# Designing a nanobody against a molybdopterin synthase sulfur carrier subunit

The target is the molybdopterin synthase sulfur carrier subunit from Chitinophaga.

Target sequence: MPLTILCFGPVATITQQPRFEWPHAQDTASLQAALETRYPALQHTTYRMAVNKCLHNGVQSLEDGAEIALLPPFSGG

Starting nanobody, numbered sequentially rather than by an antibody scheme: EVQLVESGGGLVQAGGSLRLFCAASGFSLENDIIAWLRQAPGKRREWVALIADRVNTFYADSVKDRFTISRDNAKNTVSLQMNSLKPEDTAIYFCARGWGFEADLWGQGTQVTVSS

A model of the two together, with the target as the first chain:
Amino acid sequence: MPLTILCFGPVATITQQPRFEWPHAQDTASLQAALETRYPALQHTTYRMAVNKCLHNGVQSLEDGAEIALLPPFSGG
Amino acid sequence: EVQLVESGGGLVQAGGSLRLFCAASGFSLENDIIAWLRQAPGKRREWVALIADRVNTFYADSVKDRFTISRDNAKNTVSLQMNSLKPEDTAIYFCARGWGFEADLWGQGTQVTVSS
């Protein structure tokens, strides 16, 4: 099952989509690298990843169909 | 002056509940990312819960299913309902505009003490 990516604030502006599907990625580090390759502007944007509505310190393995939220430091601005 | 002010802290027995409030003055909380963080004695400040917009909320693993963050735009507040409290939840709780480490506005904190 593909991953679901949710984008908030400036991240949504960069991806031009508040929600989209992404092929499988092994973990959050691999996903981040792949997303930043597809959307280079993310490399200059501060954001964190939440997996299935939970934030963890460090790299997390990703299950099939996981929901990943890309959270900027604050909305608007 | 732009401020966040926490309230609702106190002493509670393990298994009990407490509700914290974060009130904004000088600006509207509407649609801002608002987070709760906590710092226990001798530990680093850690992220607890965050509300990203009107409906999307996120939690640390340690508090998932026990704590609920919510926004009241009419009162210009964000609250943290804390249920099934444990002694390890004892900390000073801070609200912040923005994401933990990159927040641009912080409250002064409210003490929560959970006794066994």

Every structure and outcome here is a computed prediction, not a measurement.

## The CDR loops and the target surface around F8 and F74

Q: Trial 1 puts I33M in CDR1 and W99P in CDR3 of the starting binder. Gain, loss, or no real change in predicted binding?

A: Gain. M33 keeps isoleucine's contacts with target P72 and F74 and also reaches target F8, perhaps because it is longer and more flexible. P99 gives up tryptophan's packing against target P72 and only grazes G9 and P10, while binder L37 newly meets target F74. Neither mutation can be credited alone. Both are carried into the baseline, the best design so far, on which each new trial builds.

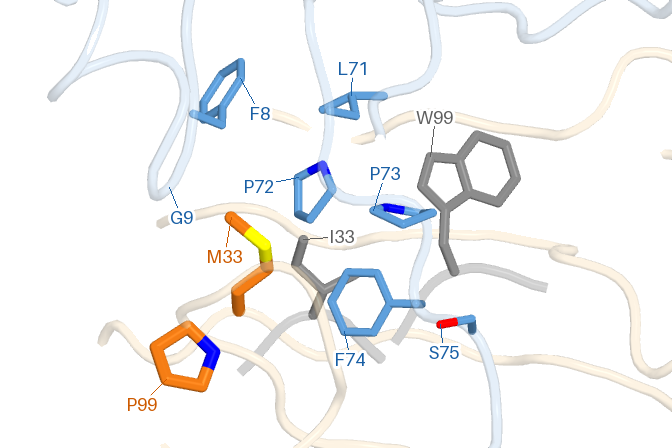
I33M and W99P near target F8, P72 and F74, with old side chains gray, new ones orange and target residues blue. Throughout, dashed lines are the polar contacts of just the one model drawn; the text goes by what most predictions agree on, which may be fewer bonds.

Q: In trial 2, is predicted binding impaired by N56I and F58Q in CDR2?

A: Yes, severely. In the baseline, binder N56 rests against target F8, and binder F58 lies among target F8, A50, K53, A69 and L71. The variant cannot be placed reliably on the target. Polar glutamine is probably a poor substitute for a ring on this largely hydrophobic patch, though N56I may contribute.

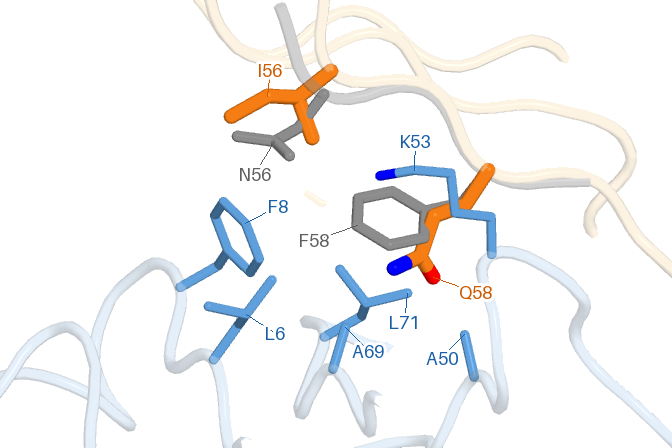
F58Q and N56I, with the variant laid onto the earlier pose beside target F8, A50, K53, A69 and L71.

Q: What is the predicted effect on binding of trial 3, A35G in CDR1 with N56S in CDR2?

A: Strongly negative. Binder A35 normally touches target F74, and binder N56 touches target F8. With both shortened, no dependable binding mode emerges. Lost packing against the two rings, or a looser backbone at the glycine, could be responsible.

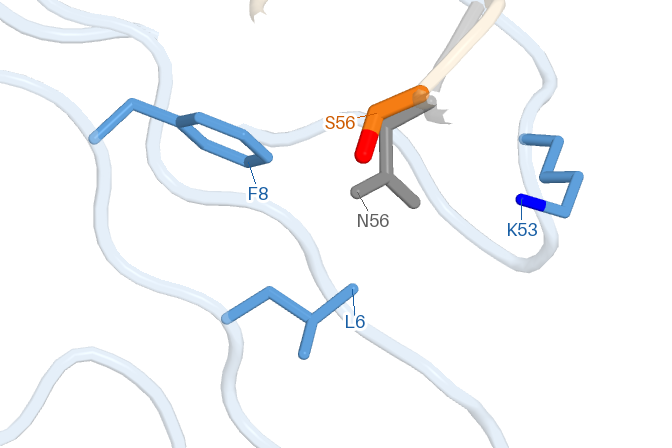
N56S beside target L6, F8 and K53.

Q: Say we engineer Y59P into CDR2 for trial 4. Gain, loss, or no real change in modelled binding?

A: Loss. The backbone of binder Y59 forms hydrogen bonds with the backbones of target K53 and L55, and P59 keeps only the link to L55. Proline has no amide hydrogen to donate, which likely explains the broken pairing.

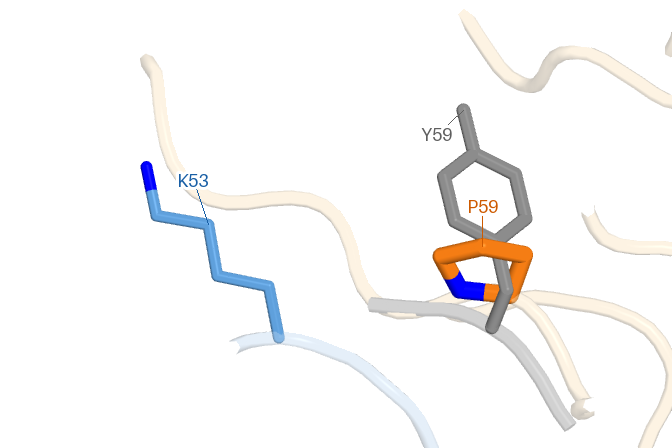
Y59P beside target K53.

Q: Does trial 5, with M33W and A35L in CDR1 and G98E and F101A in CDR3, impair predicted binding?

A: Yes, greatly, and the binder sits differently. W33 leaves target P72 and F74 for L6, K53, E67, A69 and L71, keeping F8 and hydrogen bonding to E67. Binder position 35 moves from target F74 to F8. E98 forms a salt bridge with target R19, whereas glycine only brushed F74, and A101 loses phenylalanine's contacts with target P10, T45, T46 and P73. The bulkier CDR1 may not fit the original arrangement, and the new contacts do not compensate.

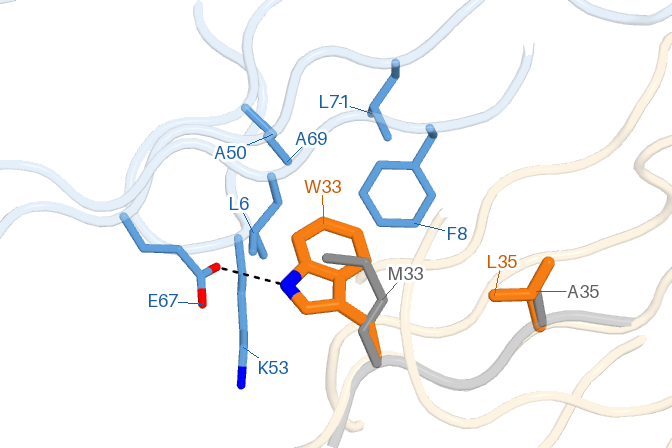
M33W and A35L, with the old binder laid onto the new pose near target L6, F8, K53 and E67.

Q: How is A96Y, the CDR3 mutation of trial 6, expected to affect binding?

A: Negatively. Alanine only skims target F74, while tyrosine packs against F74 and S75 and hydrogen bonds to the S75 backbone. However, binder M33 loses target F74 and binder F101 loses target T45, suggesting that the large ring displaces neighbouring parts of the interface.

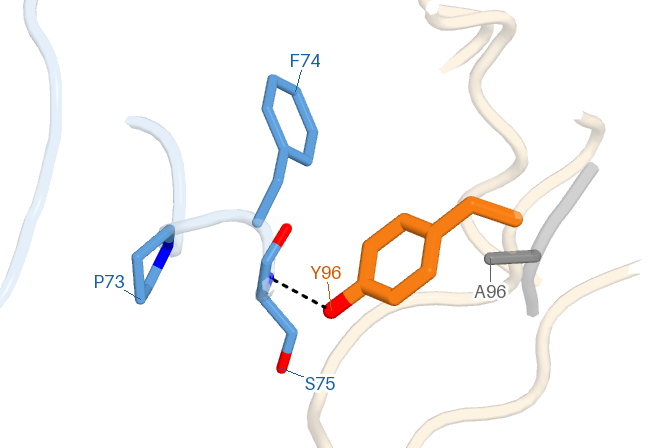
A96Y beside target P73, F74 and S75.

## CDR2, CDR3 and the target segment from A50 to L55

Q: Trial 7 introduces D53P into CDR2. Gain, loss, or no real change in computed binding?

A: Loss. Binder D53 makes only glancing contact with target F8, and proline makes no lasting contact. So small a difference does not explain the result, though proline may restrict the loop's shape.

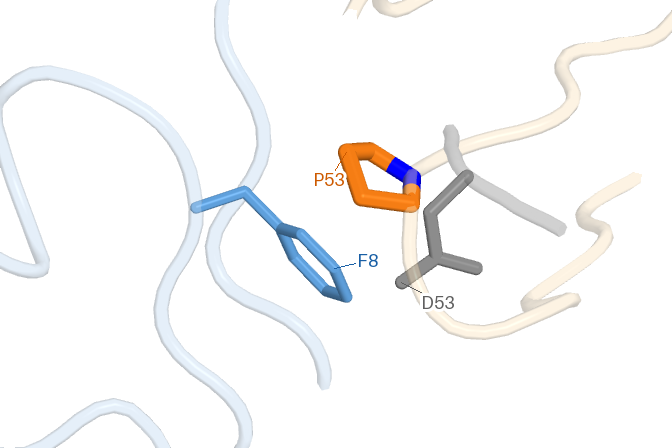
D53P near target F8.

Q: Is modelled binding impaired by the CDR2 pair L50K and Y59D in trial 8?

A: Yes, badly. Binder L50 lies against target L71 and F74, and binder Y59 pairs with the target backbone, but the variant has no convincing placement. Burying a charged lysine between hydrophobic residues is a plausible cause, although Y59D is not tested separately.

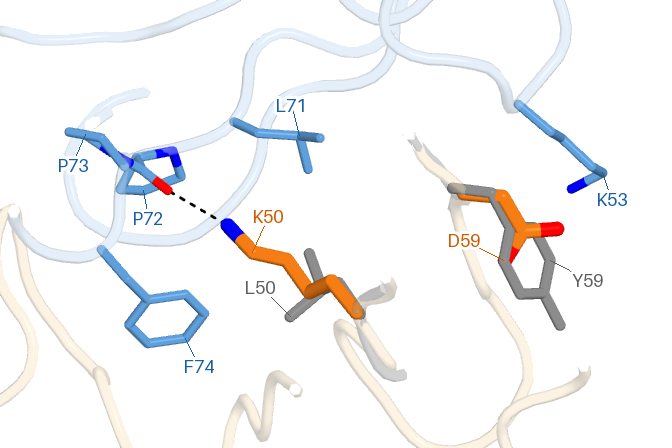
Y59D and L50K near target K53, L71 and F74.

Q: What effect does trial 9, Y59G in CDR2 with F101R in CDR3, have on predicted binding?

A: Neutral, so the baseline stands. G59 retains the backbone hydrogen bonds to target K53 and L55, which evidently need no side chain. R101 gives up the packing against target P10, T45, T46 and P73 and finds no steady partner. The contacts do not explain why this brings no net cost.

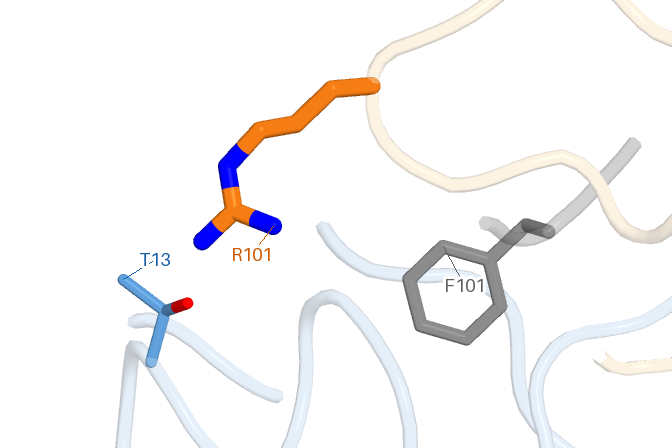
F101R, with the old binder laid onto the new pose near target T13.

Q: Suppose the binder carries F58R in CDR2 and F101L in CDR3, as in trial 10. Gain, loss, or no real change in predicted binding?

A: A large loss. No trustworthy complex is modelled once the rings facing target F8 and L71 (from position 58) and target P10 and P73 (from position 101) are gone. Since trial 9 tolerates losing binder F101, the likelier cause is arginine's charge on the hydrophobic patch.

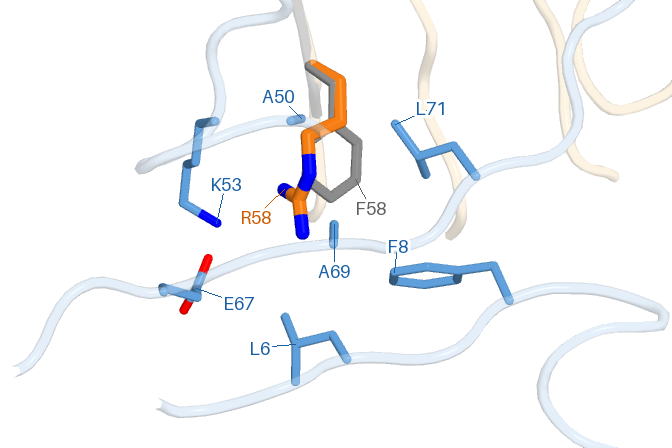
F58R, with the variant laid onto the earlier pose beside target F8, K53, A69 and L71.

Q: In trial 11, is Y59F in CDR2 expected to impair binding?

A: No, it is preserved, and the baseline is unchanged. F59 makes the same backbone hydrogen bonds with target K53 and L55 as tyrosine does, so the hydroxyl appears dispensable.

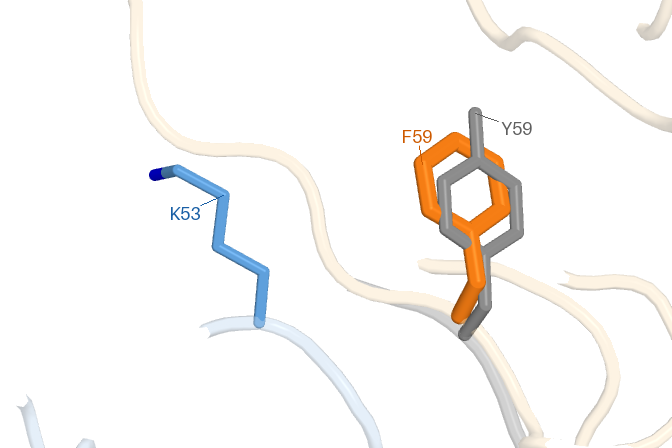
Y59F beside target K53.

## Binder loops around the target's P10 and L71 to S75

Q: Trial 12 combines L50K and F58S in CDR2 with G98F and G100D in CDR3. What is the effect on computed binding?

A: Strongly negative. The variant has no well-defined position on the target. Binder L50 and F58, which together cover target F8, L71 and F74, become charged and polar respectively, probably weakening the hydrophobic centre. Binder G98 only skirts target F74, and G100 target P10 and P72, so added bulk or charge there may also interfere.

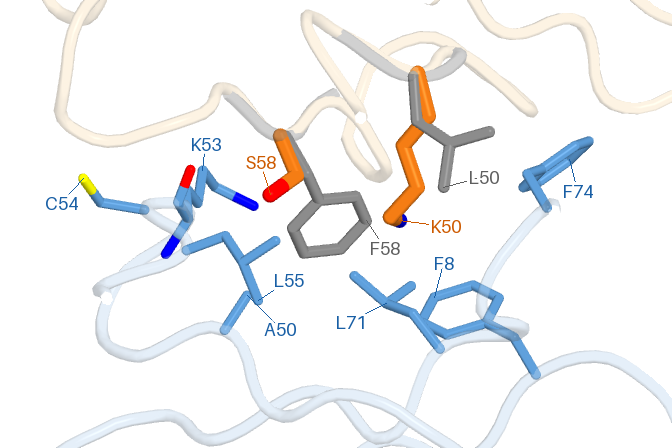
F58S and L50K, with the variant laid onto the earlier pose near target F8, K53, L71 and F74.

Q: Say trial 13 brings A35V to CDR1, L50F to CDR2, and R97T and A103D to CDR3. Gain, loss, or no real change in modelled binding?

A: A large loss. All four original residues border target F74: binder A35 and L50 press against it, while R97 and A103 touch it lightly. The variant yields no reliable complex. Larger side chains may crowd the space around that ring, but no single mutation can be blamed.

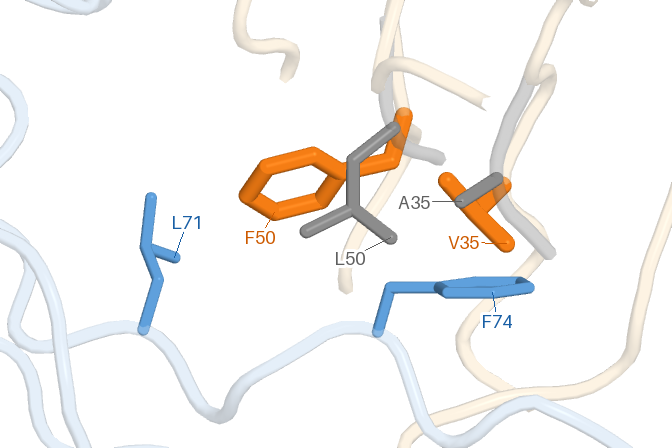
L50F and A35V beside target L71 and F74.

Q: Is predicted binding impaired by E30D, the CDR1 mutation in trial 14?

A: No, it is preserved. Neither acidic side chain has a steady contact with the target. Binder L37 loses its contact with target F74 at no evident cost, and the mutation is not carried forward.

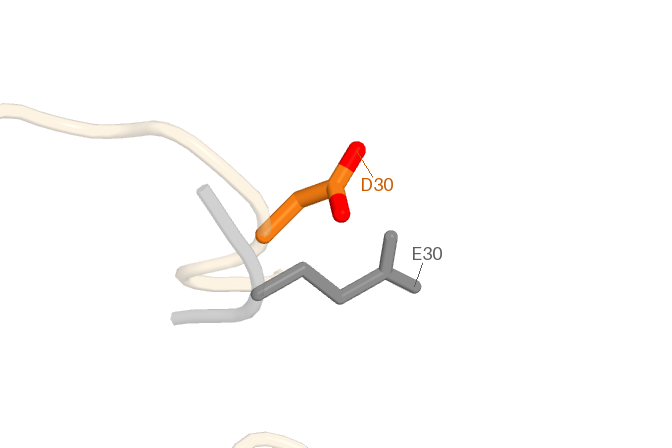
E30D, with no target residue close enough to be drawn.

Q: What is the predicted effect on binding of M33R in CDR1, tested in trial 15?

A: Negative. Methionine packs against target F8, P72 and F74, whereas arginine scarcely reaches F74. Binder A103 gains a backbone hydrogen bond with target S75, but binder F101 loses target T45. Arginine is also long and flexible, so its charged tip is the likely mismatch with this nonpolar surface.

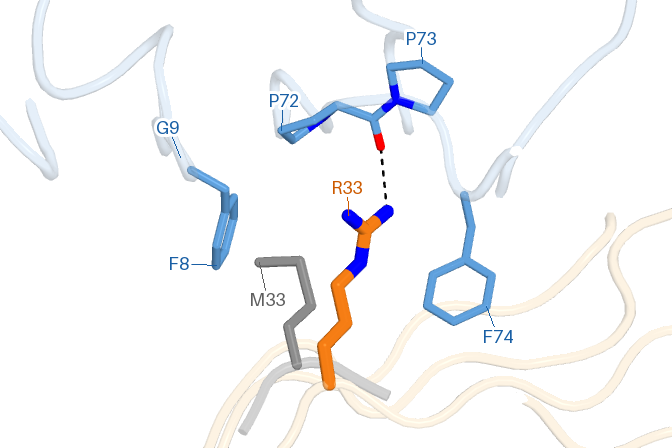
M33R near target F8, P72 and F74.

Q: Trial 16 places F101W in CDR3. Gain, loss, or no real change in predicted binding?

A: Gain, and this variant becomes the baseline. Phenylalanine contacts target P10, T45, T46 and P73. Tryptophan keeps P10 and P73, extends over F8, G9, V11, L71 and P72, and hydrogen bonds to the T46 backbone. Binder M33 and L50 both lose target F74. Trial 9 suggests that phenylalanine adds little here, while the larger indole, with its NH donor, seems to fill the site well enough to matter.

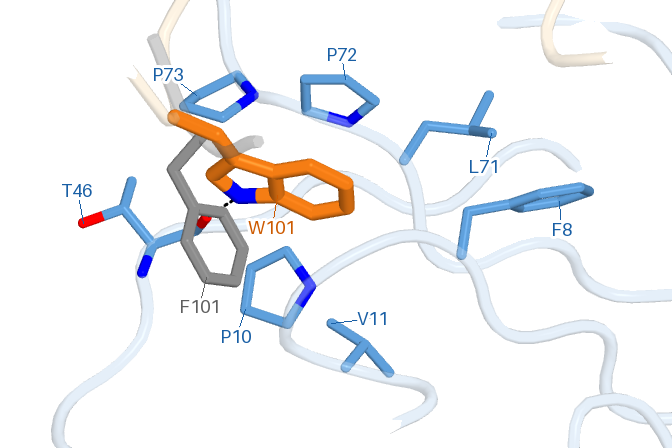
F101W among target F8, P10, V11, T46, L71, P72 and P73.

## CDR2 and CDR3 across the target's hydrophobic face

Q: Does trial 17, with A52V, T57M and Y59F in CDR2 and G98L in CDR3, impair modelled binding?

A: Not at all; it is enhanced, and all four mutations enter the baseline. L98 packs against target P72 and F74, where glycine has no steady contact. V52 still meets target F8, M57 still only brushes target K53, and F59 keeps the backbone pairing, while binder M33 loses target F8. The added leucine packing is a plausible source of the gain, but no variant isolates it.

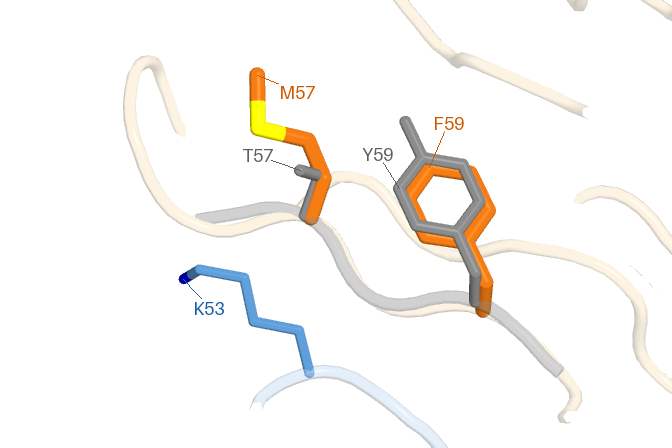
Y59F and T57M beside target K53.

Q: What is the expected effect on binding of trial 18, with L50K, V52Y and N56Y in CDR2 and A103W in CDR3?

A: Strongly negative. In the baseline, binder L50 touches target L71, V52 and N56 touch target F8, and A103 has no stable partner. The variant cannot be positioned with confidence. Two tyrosines may crowd target F8, and every trial containing L50K fares similarly, though that mutation never appears alone.

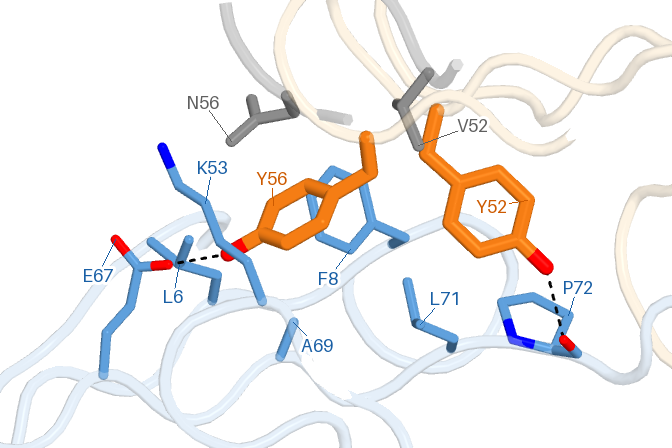
N56Y and V52Y near target L6, F8, K53 and L71.

Q: Say we engineer F58A into CDR2 for trial 19. Gain, loss, or no real change in predicted binding?

A: A large loss. Phenylalanine spans target F8, K53, A69 and L71, and alanine retains only K53. A new backbone hydrogen bond from binder V55 to target K53 does not make up the difference. As a single mutation, this is the clearest evidence that the ring anchors the interface.

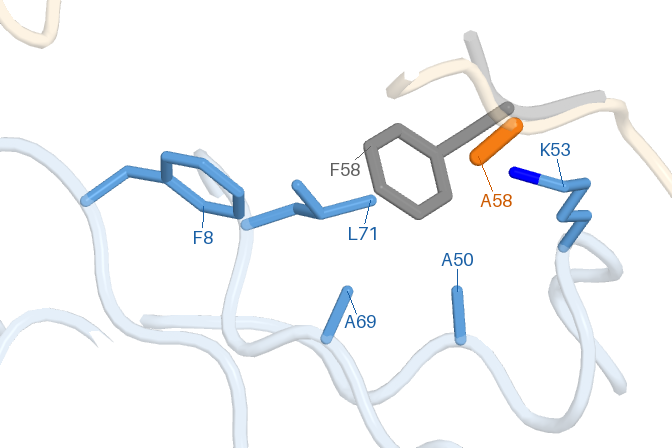
F58A beside target F8, A50, K53, A69 and L71.

## The whole interface

The best design comes from trial 17 and is predicted to bind far better than the start, with a confidently modelled interface. It carries I33M, A52V, T57M, Y59F, G98L, W99P and F101W.

Final sequence: EVQLVESGGGLVQAGGSLRLFCAASGFSLENDMIAWLRQAPGKRREWVALIVDRVNMFFADSVKDRFTISRDNAKNTVSLQMNSLKPEDTAIYFCARLPGWEADLWGQGTQVTVSS

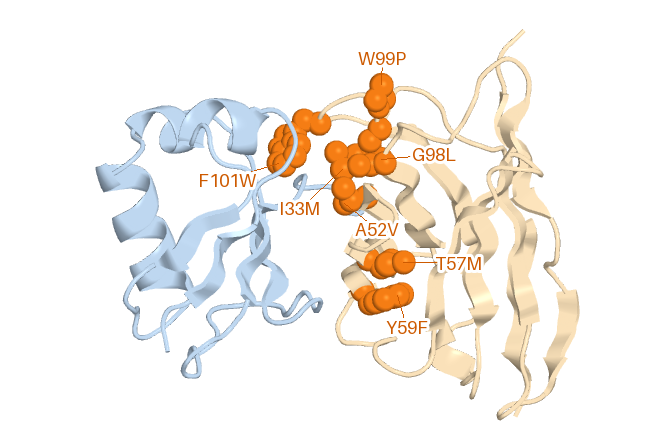
The final complex, with the target pale blue, the binder pale orange and side chains that differ from the start as orange spheres.

The predictions favor a binder that covers the target's nonpolar face around F8, L71, P72 and F74. Two binder rings stand out: phenylalanine at 58, against target F8, A69 and L71, and tryptophan at 101, between the target's P10 and P73 loops. Around them, the favored design uses moderately sized nonpolar side chains at 33, 50, 52 and 98 and keeps N56 beside target F8. Target F74 is surrounded by binder A35, L37, W47, L98 and W106. Support for the choices at 35, 50, 52, 56 and 98 comes only from combined mutations, and the framework positions are untested.

At binder position 59, the predictions favor a backbone able to pair with target K53 and L55, which tyrosine, phenylalanine and glycine all provide. Binder D61, never varied, continues the hydrogen bonding to target L55 and H56.

They disfavor proline at binder 53 or 59, arginine at 33, tyrosine at 96 and, most clearly, removal of the ring at 58. Combinations that put lysine at 50 or resize A35 also fare poorly. Added bulk appears to pay where it extends the existing hydrophobic fit, while a new hydrogen bond or salt bridge is no guarantee of better predicted binding.